# Side-chain changes in a nanobody against Immunity protein 8

The starting design is a 121-residue nanobody (VHH) modelled against Immunity protein 8 of Moraxella cuniculi, or possibly one domain of it.

Target sequence: MQAILKEIYAADADIVLTKYQPEDPDFFDLDLCLLIGASDKEGADIFYLTICTPKWFDEQNFKAPVRGYLLVDCFNLDQIKTKIQHCIEQASGNSWHEIANQINQFALWEFDNYQ

Starting design: QVQLVESGGGLVQAGGSLRLSCAASGFTSSNATAYWYRQAPGKEREWVAAINTGGGLTRYADSVKGRFTISRDNAKNTVYLQMNSLKPEDTAVYYCNVKEYFGGRIDGEYWGQGTQVTVSA

Co-folded model of the target and the binder:
């Protein structure tokens, strides 16, 4: 069973990713919804991932381990999609639940507490 | 703070229709997704449908696809589940659920109390 990125969009409904330009290319974050599903089946689950720049991440001053962030030098949608797809392709298993749990290690699965 | 109140449940004959409502206050985040779940007696709670805050993305469990429609009305801050062609196996308590995502985590999760749907043969 293979997982693929079927759709990607900003969590903020007012943001269109193909037109998105951060005001400061070195300091931003953007919450993404990733529609990820099995390549041989219709449907997908939502996984949440926040992209951000290193300067933005440092400003948050996190004091504990975090997940669900992808650090980028600038906003480039094609490069972001390629990186995310590569991470998704590392997940493997015999069931969707097994694959979704592996993806959950880097992007927050919407059903993490309902297995 | 988000508060969820479901309504619209009841008794209906097979083949009939019902419209469930989930009235919500405090949907201030565009990162919120609304869900309908159901739980039949003796069974685990199962996901039925989802709609994002913007309303442009709807998803359905295979068992209800083509029969149920999730929607929202921004003016009323309400999420709906239109249930058509109802079957006895749709009998369950239906729950509204909202999850708010922020910064790599689900920052809030809220449940309604549920509304009973009973479909007679």
């Amino acid at each position: 069973m293979q997982a693929i990125l079927k759709e990607i969009y900003a969590a903020d409904a007012d943001i269109v990713l193909t037109k998105y330009q951060p005001e400061d290319p070195d300091f931003f974050d953007l919450d993404l919804c990733l529609l990820i599903g099995a390549s041989d089946k219709e449907g997908a689950d939502i996984f949440y991932l926040t992209i951000c720049t290193p300067k933005w991440f440092d400003e948050q001053n996190f004091k504990a381990p975090v997940r669900g962030y992808l650090l980028v030098d600038c906003f480039n949608l094609d490069q972001i999609k390629t990186k995310i797809q590569h991470c998704i392709e590392q997940a493997s298993g015999n069931s969707w639940h097994e694959i979704a749990n592996q993806i959950n290690q880097f992007a927050l699965w919407e059903f993490d507490n309902y297995q | 703070q988000v508060q969820l109140v479901e309504s619209g449940g009841g008794l209906v004959q097979a083949g009939g229709s019902l419209r469930l409502s989930c009235a919500a206050s405090g949907f201030t985040s565009s990162n919120a997704t609304a869900y309908w779940y159901r739980q039949a007696p003796g069974k685990e709670r199962e996901w039925v449908a989802a709609i994002n805050t913007g309303g442009g993305l709807t998803r359905y469990a295979d068992s209800v696809k083509g029969r149920f429609t999730i929607s929202r009305d921004n003016a009323k801050n309400t999420v709906y589940l239109q249930m058509n062609s109802l079957k006895p196996e749709d009998t369950a308590v239906y729950y509204c659920n909202v999850k708010e995502y922020f910064g790599g985590r689900i920052d809030g999760e809220y449940w309604g109390q549920g509304t009973q749907v009973t479909v007679s043969a």

Numbering is sequential along each chain and follows no antibody scheme. All structures and effects on binding here are computed, not measured.

The nanobody lies across the target's strands and adjoining loops. In CDR1, Asn31 rests on target Ala11, Thr33 hydrogen-bonds to target Tyr48, and Tyr35 meets target Glu110 and Phe111. In CDR2, Leu57 lies against target Tyr9 and Leu35, while Arg59 forms a salt bridge with target Glu110. In CDR3, Lys99, Tyr101 and Gly103 hydrogen-bond to target Glu110, Thr50 and Tyr69, respectively. Framework Trp47 and Trp111 cover target Phe111 and Tyr114.

Each variant is built from and compared with the parent, the best design so far.

## 1. Leu57Trp/Ile106Glu

Variant Leu57Trp/Ile106Glu has lower predicted affinity than the parent. Binder Leu57 originally sits against target Tyr9 and Leu35, and Ile106 in CDR3 grazes target Leu108. The variant cannot be placed reliably, so explanations are tentative: tryptophan may be too bulky, or glutamate may bring charge too near a nonpolar side chain.

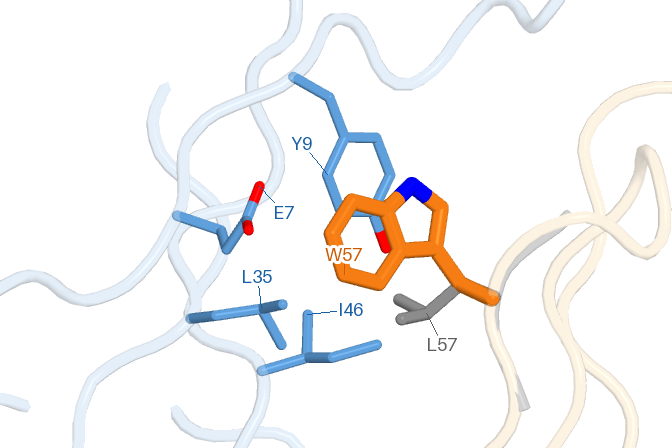
Leu57Trp is laid onto the parent's pose near target Tyr9 and Leu35, with the old side chain gray, the new one orange and target residues blue. Throughout, dashed lines are the polar contacts of just the one model drawn; the description keeps to bonds found in a majority of the models.

## 2. Tyr35Leu/Lys99Ile

The predicted effect of Tyr35Leu/Lys99Ile is that binding gets weaker. In the parent, binder Tyr35 hydrogen-bonds to target Glu110, and Lys99 bonds to that residue's backbone while leaning on target Tyr114. The new pose is uncertain, but neither aliphatic side chain can supply those hydrogen bonds, a plausible cost.

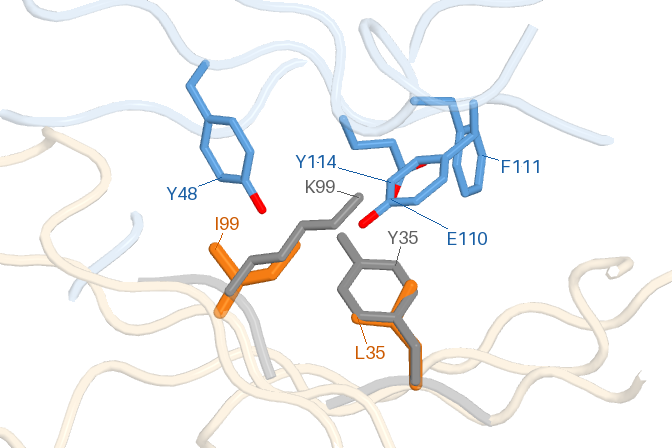
Tyr35Leu/Lys99Ile is overlaid on the parent's pose beside target Glu110, Phe111 and Tyr114.

## 3. Asn52Thr/Gly54Met

For Asn52Thr/Gly54Met, the computed binding verdict is unfavorable. These CDR2 positions start with only faint contacts, to target Tyr9 and Ala13 respectively, and the variant has no dependable pose. The contacts do not explain the result, though an altered loop shape is possible.

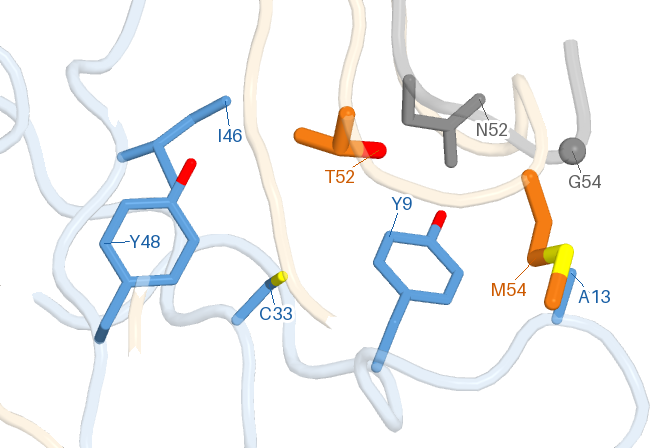
Asn52Thr/Gly54Met is shown with target Tyr9, Ala13 and Cys33.

## 4. Ser30Trp/Lys99Trp

Modelled affinity is lower for Ser30Trp/Lys99Trp than for the parent. Ser30 in CDR1 skims the target loop from Ala11 to Ala13, and binder Lys99 reaches the backbone of target Glu110. Rigid indole rings may fit poorly in place of these polar side chains, although no trustworthy pose shows where they go.

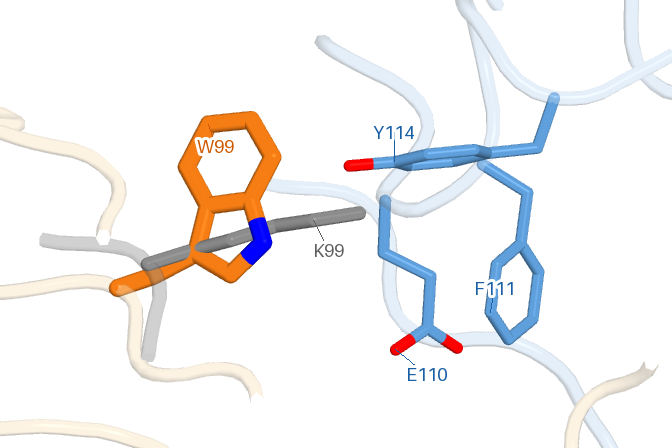
Lys99Trp is superimposed on the parent's pose near target Glu110, Phe111 and Tyr114.

## 5. Tyr35Leu/Gly103Val

Tyr35Leu/Gly103Val is expected to weaken binding. Leucine lacks the hydroxyl and ring that binder Tyr35 presents to target Glu110 and Phe111. Valine may restrict the CDR3 backbone where Gly103 bonds to target Tyr69. With the variant's placement unresolved, either could be responsible.

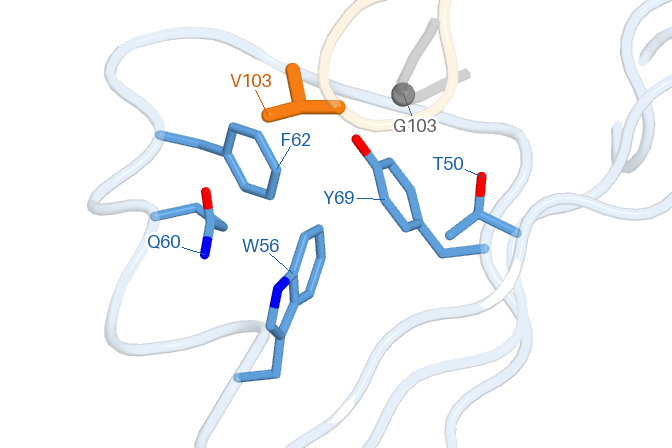
Gly103Val appears with target Thr50, Trp56 and Tyr69.

## 6. Gly103Arg/Asp107Tyr

The predicted verdict on Gly103Arg/Asp107Tyr is unfavorable for binding. In the parent's CDR3, Gly103 bonds through its backbone to target Tyr69, while Asp107 has no lasting target contact. The pair adds bulk and makes the loop more positive, but no reliable pose emerges to explain the loss.

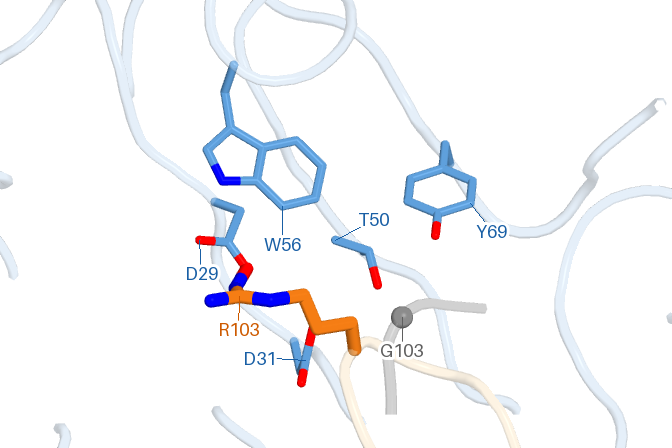
Gly103Arg is drawn with target Asp29, Asp31, Trp56 and Tyr69.

## 7. Leu57Ile/Gly103Arg

Variant Leu57Ile/Gly103Arg has far higher predicted affinity than the parent. Binder Ile57 keeps leucine's contacts with target Tyr9 and Leu35. Binder Arg103 retains the backbone hydrogen bond to target Tyr69 and adds another to Asp31, a salt bridge with Asp29 and packing against Trp56.

Arginine seems well matched to acidic strand residues beside an aromatic helix residue. Yet it is also present in variant 6, so its partner matters: Ile57 may help, Tyr107 may hurt, or both. Both changes carry forward into the new parent.

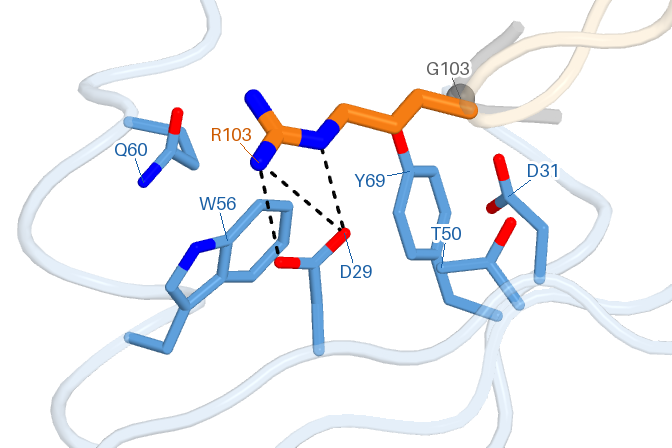
Gly103Arg is shown among target Asp29, Asp31, Trp56 and Tyr69.

## 8. Thr53Asp/Phe102Leu

The expected effect of Thr53Asp/Phe102Leu is weaker binding. Thr53 in CDR2 rests on target Ala13, whereas aspartate only brushes that loop and may be repelled by target Asp12. Binder position 102 stays in marginal contact with target Asp31, but neighboring Arg103 loses its backbone bond to that residue.

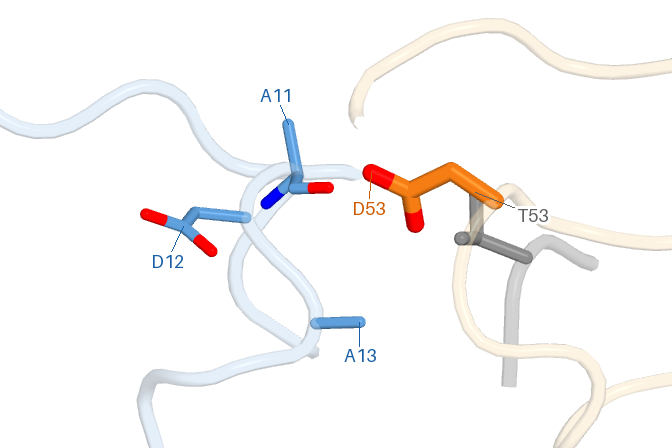
Thr53Asp appears beside target Ala11, Asp12 and Ala13.

## 9. Ile57Leu/Tyr101Trp

For Ile57Leu/Tyr101Trp, the modelled binding verdict is strongly unfavorable. The parent's Tyr101 fits among target Asp31, Tyr48 and Leu108 and hydrogen-bonds to Thr50. Tryptophan is larger and lacks the hydroxyl, so it may not suit this space. The pose is unresolved, and restoring leucine beside target Tyr9 and Leu35 could also contribute.

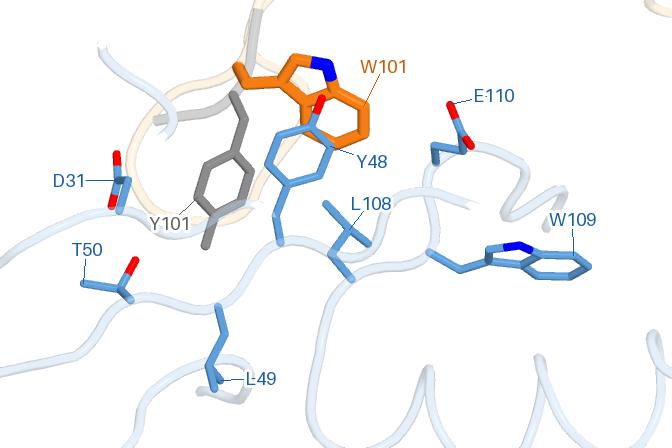
Tyr101Trp is drawn with target Asp31, Tyr48, Thr50 and Leu108.

## 10. Lys99Arg/Tyr101Lys

Computed affinity for Lys99Arg/Tyr101Lys is far below the parent's. Arginine could in principle keep lysine's bond to the backbone of target Glu110, but binder Lys101 offers no ring to target Tyr48 and Leu108. A charge on that largely nonpolar patch may be costly, though the variant cannot be positioned with confidence.

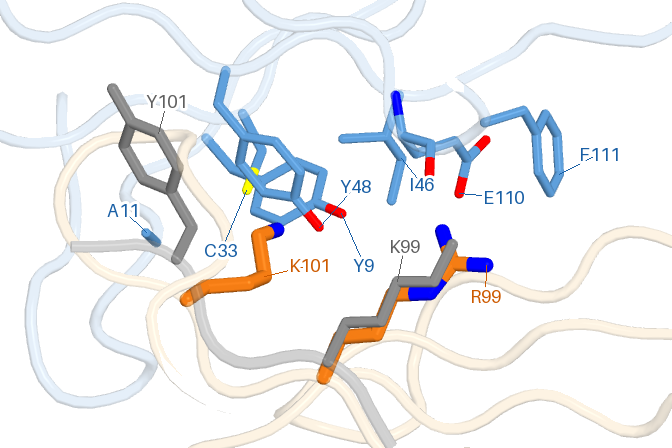
Lys99Arg/Tyr101Lys is laid onto the parent's pose near target Tyr48, Glu110 and Phe111.

## 11. Gly55Leu/Gly104Ala

Gly55Leu/Gly104Ala is predicted to strengthen binding. Gly55 in CDR2 has no stable contact, whereas leucine reaches target Tyr9, Ala13 and Cys33. In CDR3, Ala104 replaces glycine's glancing contacts with packing against target Tyr48 and Gly68.

The pose shifts: binder Tyr101 loses its contacts with target Asp31 and Thr50, and binder Arg103 its bond to target Tyr69. The added nonpolar contact apparently outweighs these losses, and this variant becomes the parent.

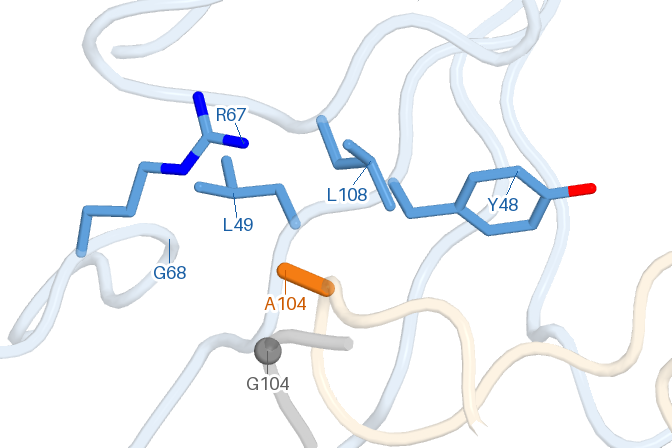
Gly104Ala is shown with target Tyr48, Gly68 and Leu108.

## 12. Lys99Arg/Tyr101Phe

Looking at Lys99Arg/Tyr101Phe, the binding prediction is unfavorable. Binder Arg99 keeps the bond to the backbone of target Glu110 and adds one at Asp112. Binder Phe101 holds target Tyr48 and Leu108 but no longer meets Glu110. Binder Tyr35 also stops packing against that glutamate and moves its hydrogen bond to the backbone. A looser hold on target Glu110 may outweigh the gain.

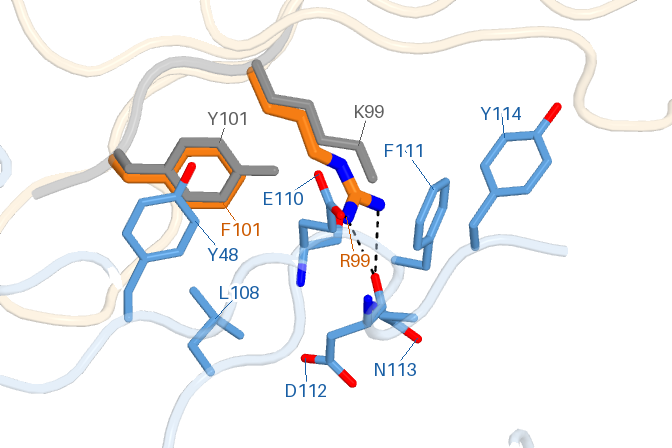
Lys99Arg/Tyr101Phe appears with target Tyr48, Leu108, Glu110 and Asp112.

## 13. Leu55Phe/Tyr101Ala

Variant Leu55Phe/Tyr101Ala has much lower predicted affinity than the parent. Binder Phe55 trades target Cys33 for Ala10, and binder Ala101 keeps target Tyr48 but loses Leu108 and Glu110. Elsewhere in CDR3, Ile106 settles against target Leu108, and Arg103 loses its bond to target Asp31. Removing the tyrosine ring plausibly leaves a gap, although phenylalanine may share the blame.

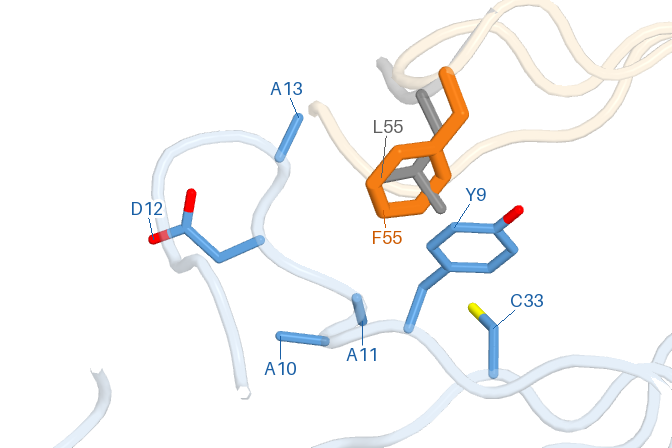
Leu55Phe is drawn beside target Tyr9, Ala10, Ala13 and Cys33.

## 14. Leu55Ile/Arg103Gly

With Leu55Ile/Arg103Gly, modelled binding gets much weaker. Binder Gly103 keeps the backbone bond to target Asp31 but gives up the Asp29 salt bridge and Trp56 packing. Binder Ile55 loses target Ala13, and binder Ala104 loses target Tyr48.

Binder Tyr35 again exchanges its hold on target Glu110 for a bond to the backbone, while binder Asn52 gains a bond to target Tyr48. The losses suggest that arginine's side chain matters, without isolating its share.

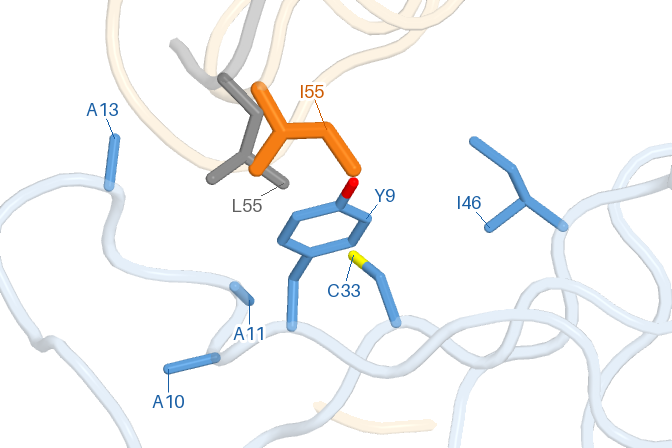
Leu55Ile is shown near target Tyr9, Ala13 and Cys33.

## 15. Arg59Tyr/Phe102Trp

The computed binding verdict on Arg59Tyr/Phe102Trp is strongly unfavorable. The parent's Arg59 lies along target Ile46 and pairs with Glu110, a salt bridge that neutral tyrosine cannot make. Binder Phe102 hardly contacts target Asp31, but a larger ring could disturb CDR3. No dependable pose is available to check either idea.

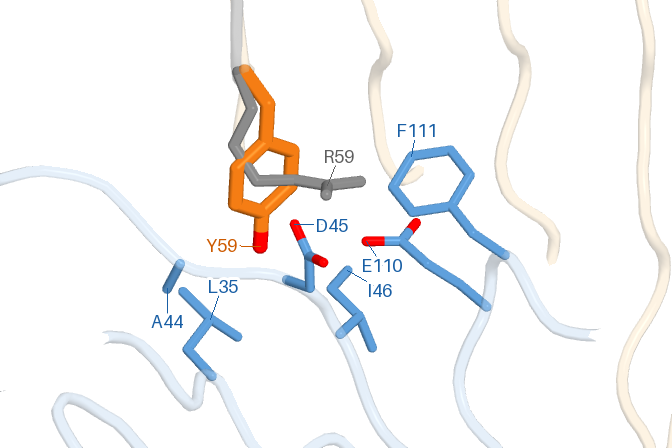
Arg59Tyr is overlaid on the parent's pose near target Ile46, Glu110 and Phe111.

## 16. Tyr35Ser/Phe102Leu

Predicted affinity for Tyr35Ser/Phe102Leu falls below the parent's. Binder Tyr35 bonds to target Glu110 and presses against it and Phe111, whereas the short serine makes no persistent contact. Binder position 102 still only grazes target Asp31. The missing tyrosine is the more visible explanation, though Phe102Leu is not cleared.

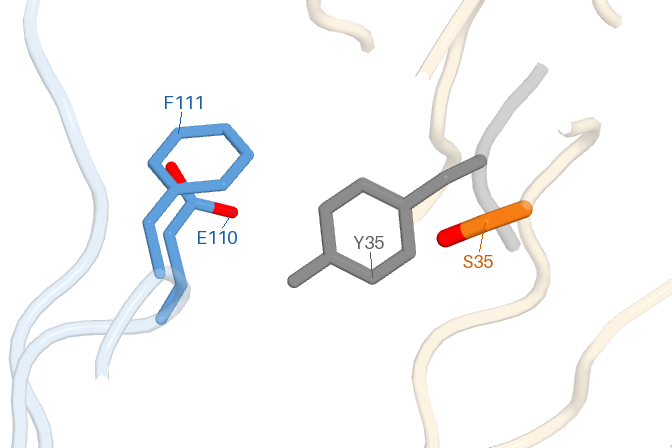
Tyr35Ser appears with target Glu110 and Phe111.

## 17. Leu55Phe/Ala104Gly

The expected effect of Leu55Phe/Ala104Gly is much weaker binding. Binder Phe55 keeps target Tyr9 and Cys33 but exchanges Ala13 for Leu35. Without its methyl group, binder position 104 leaves target Tyr48 and Gly68 and merely skims Thr50 and Leu108. Both sites may fit less snugly, and their effects cannot be separated.

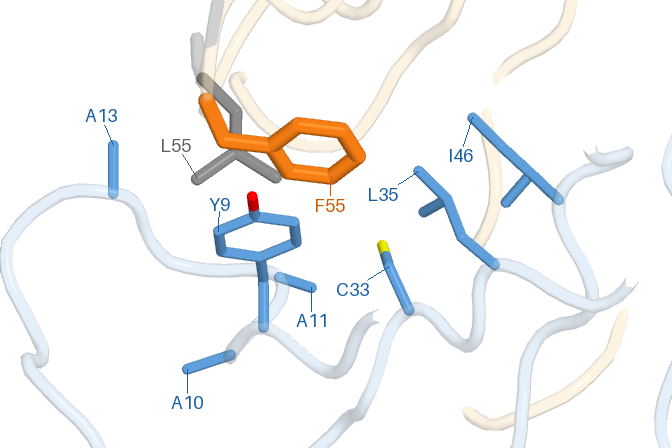
Leu55Phe is drawn among target Tyr9, Ala13, Cys33 and Leu35.

## 18. Thr33Ser/Lys99Arg

For Thr33Ser/Lys99Arg, the predicted binding verdict is favorable. Binder Ser33 gives up threonine's hydrogen bond to target Tyr48 and only brushes it and Ile46. Where the parent's Lys99 bonds only to the backbone of target Glu110, arginine also reaches the Asp112 backbone and both bonds to and lies against Tyr114. Binder Tyr101 gains a bond to the backbone of target Glu110.

Arginine's broad hydrogen-bonding group seems to suit this loop. Its different fate in variants 10 and 12 may reflect their loss of binder Tyr101, or a contribution here from Ser33. Both changes are kept.

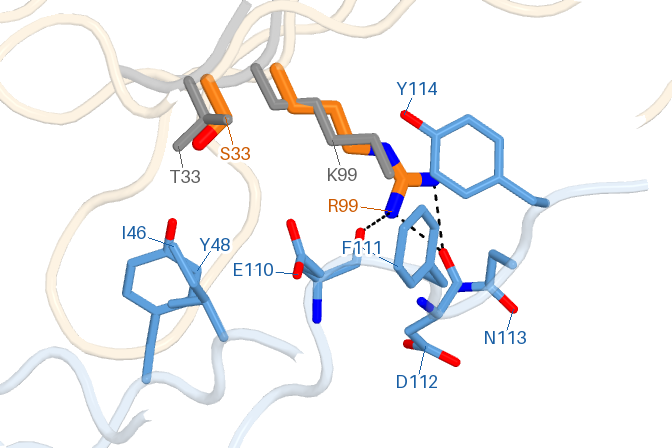
Thr33Ser/Lys99Arg is shown with target Tyr48, Glu110, Asp112 and Tyr114.

## The resulting design

Variant 18 is the best design overall, with predicted binding far better than at the start and a confidently modelled interface. It carries Thr33Ser/Gly55Leu/Leu57Ile/Lys99Arg/Gly103Arg/Gly104Ala.

Final sequence: QVQLVESGGGLVQAGGSLRLSCAASGFTSSNASAYWYRQAPGKEREWVAAINTGLGITRYADSVKGRFTISRDNAKNTVYLQMNSLKPEDTAVYYCNVREYFRARIDGEYWGQGTQVTVSA

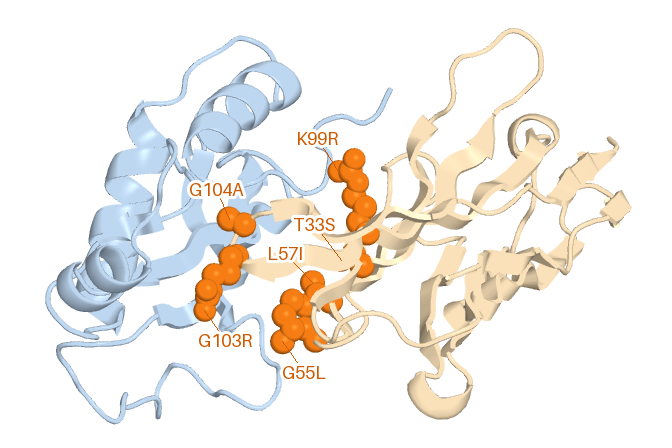
The whole final complex shows the target in pale blue and the binder in pale orange, with side chains that differ from the start as orange spheres.

## What this target wants from a binder

Because the changes come in pairs, preferences at single positions are inferences. Along the target loop from Glu110 to Tyr114, the predictions favor aromatic rings and hydrogen-bond donors: binder Tyr35, Arg59 for the salt bridge, and Arg99 alongside Tyr101, whose ring also covers target Tyr48 and Leu108. Binder Trp47 meets target Phe111, while binder Tyr37, Asn97 and Trp111 surround target Tyr114.

The patch of target Tyr9, Ala13, Cys33 and Leu35 appears to prefer medium aliphatic side chains, binder Leu55 and Ile57. Target Asp29 and Trp56 suit the long, positive Arg103 of CDR3, and the small binder Ala104 fits against target Tyr48 and Gly68.

The predictions disfavor variants that replace binder Tyr35, Arg59 or Tyr101, put aromatic bulk at 55 or 57, make 99 hydrophobic, place an acid at 53, or return 103 or 104 to glycine. They also favor judging a change in more than one pairing, since both added arginines appear in losing as well as winning variants.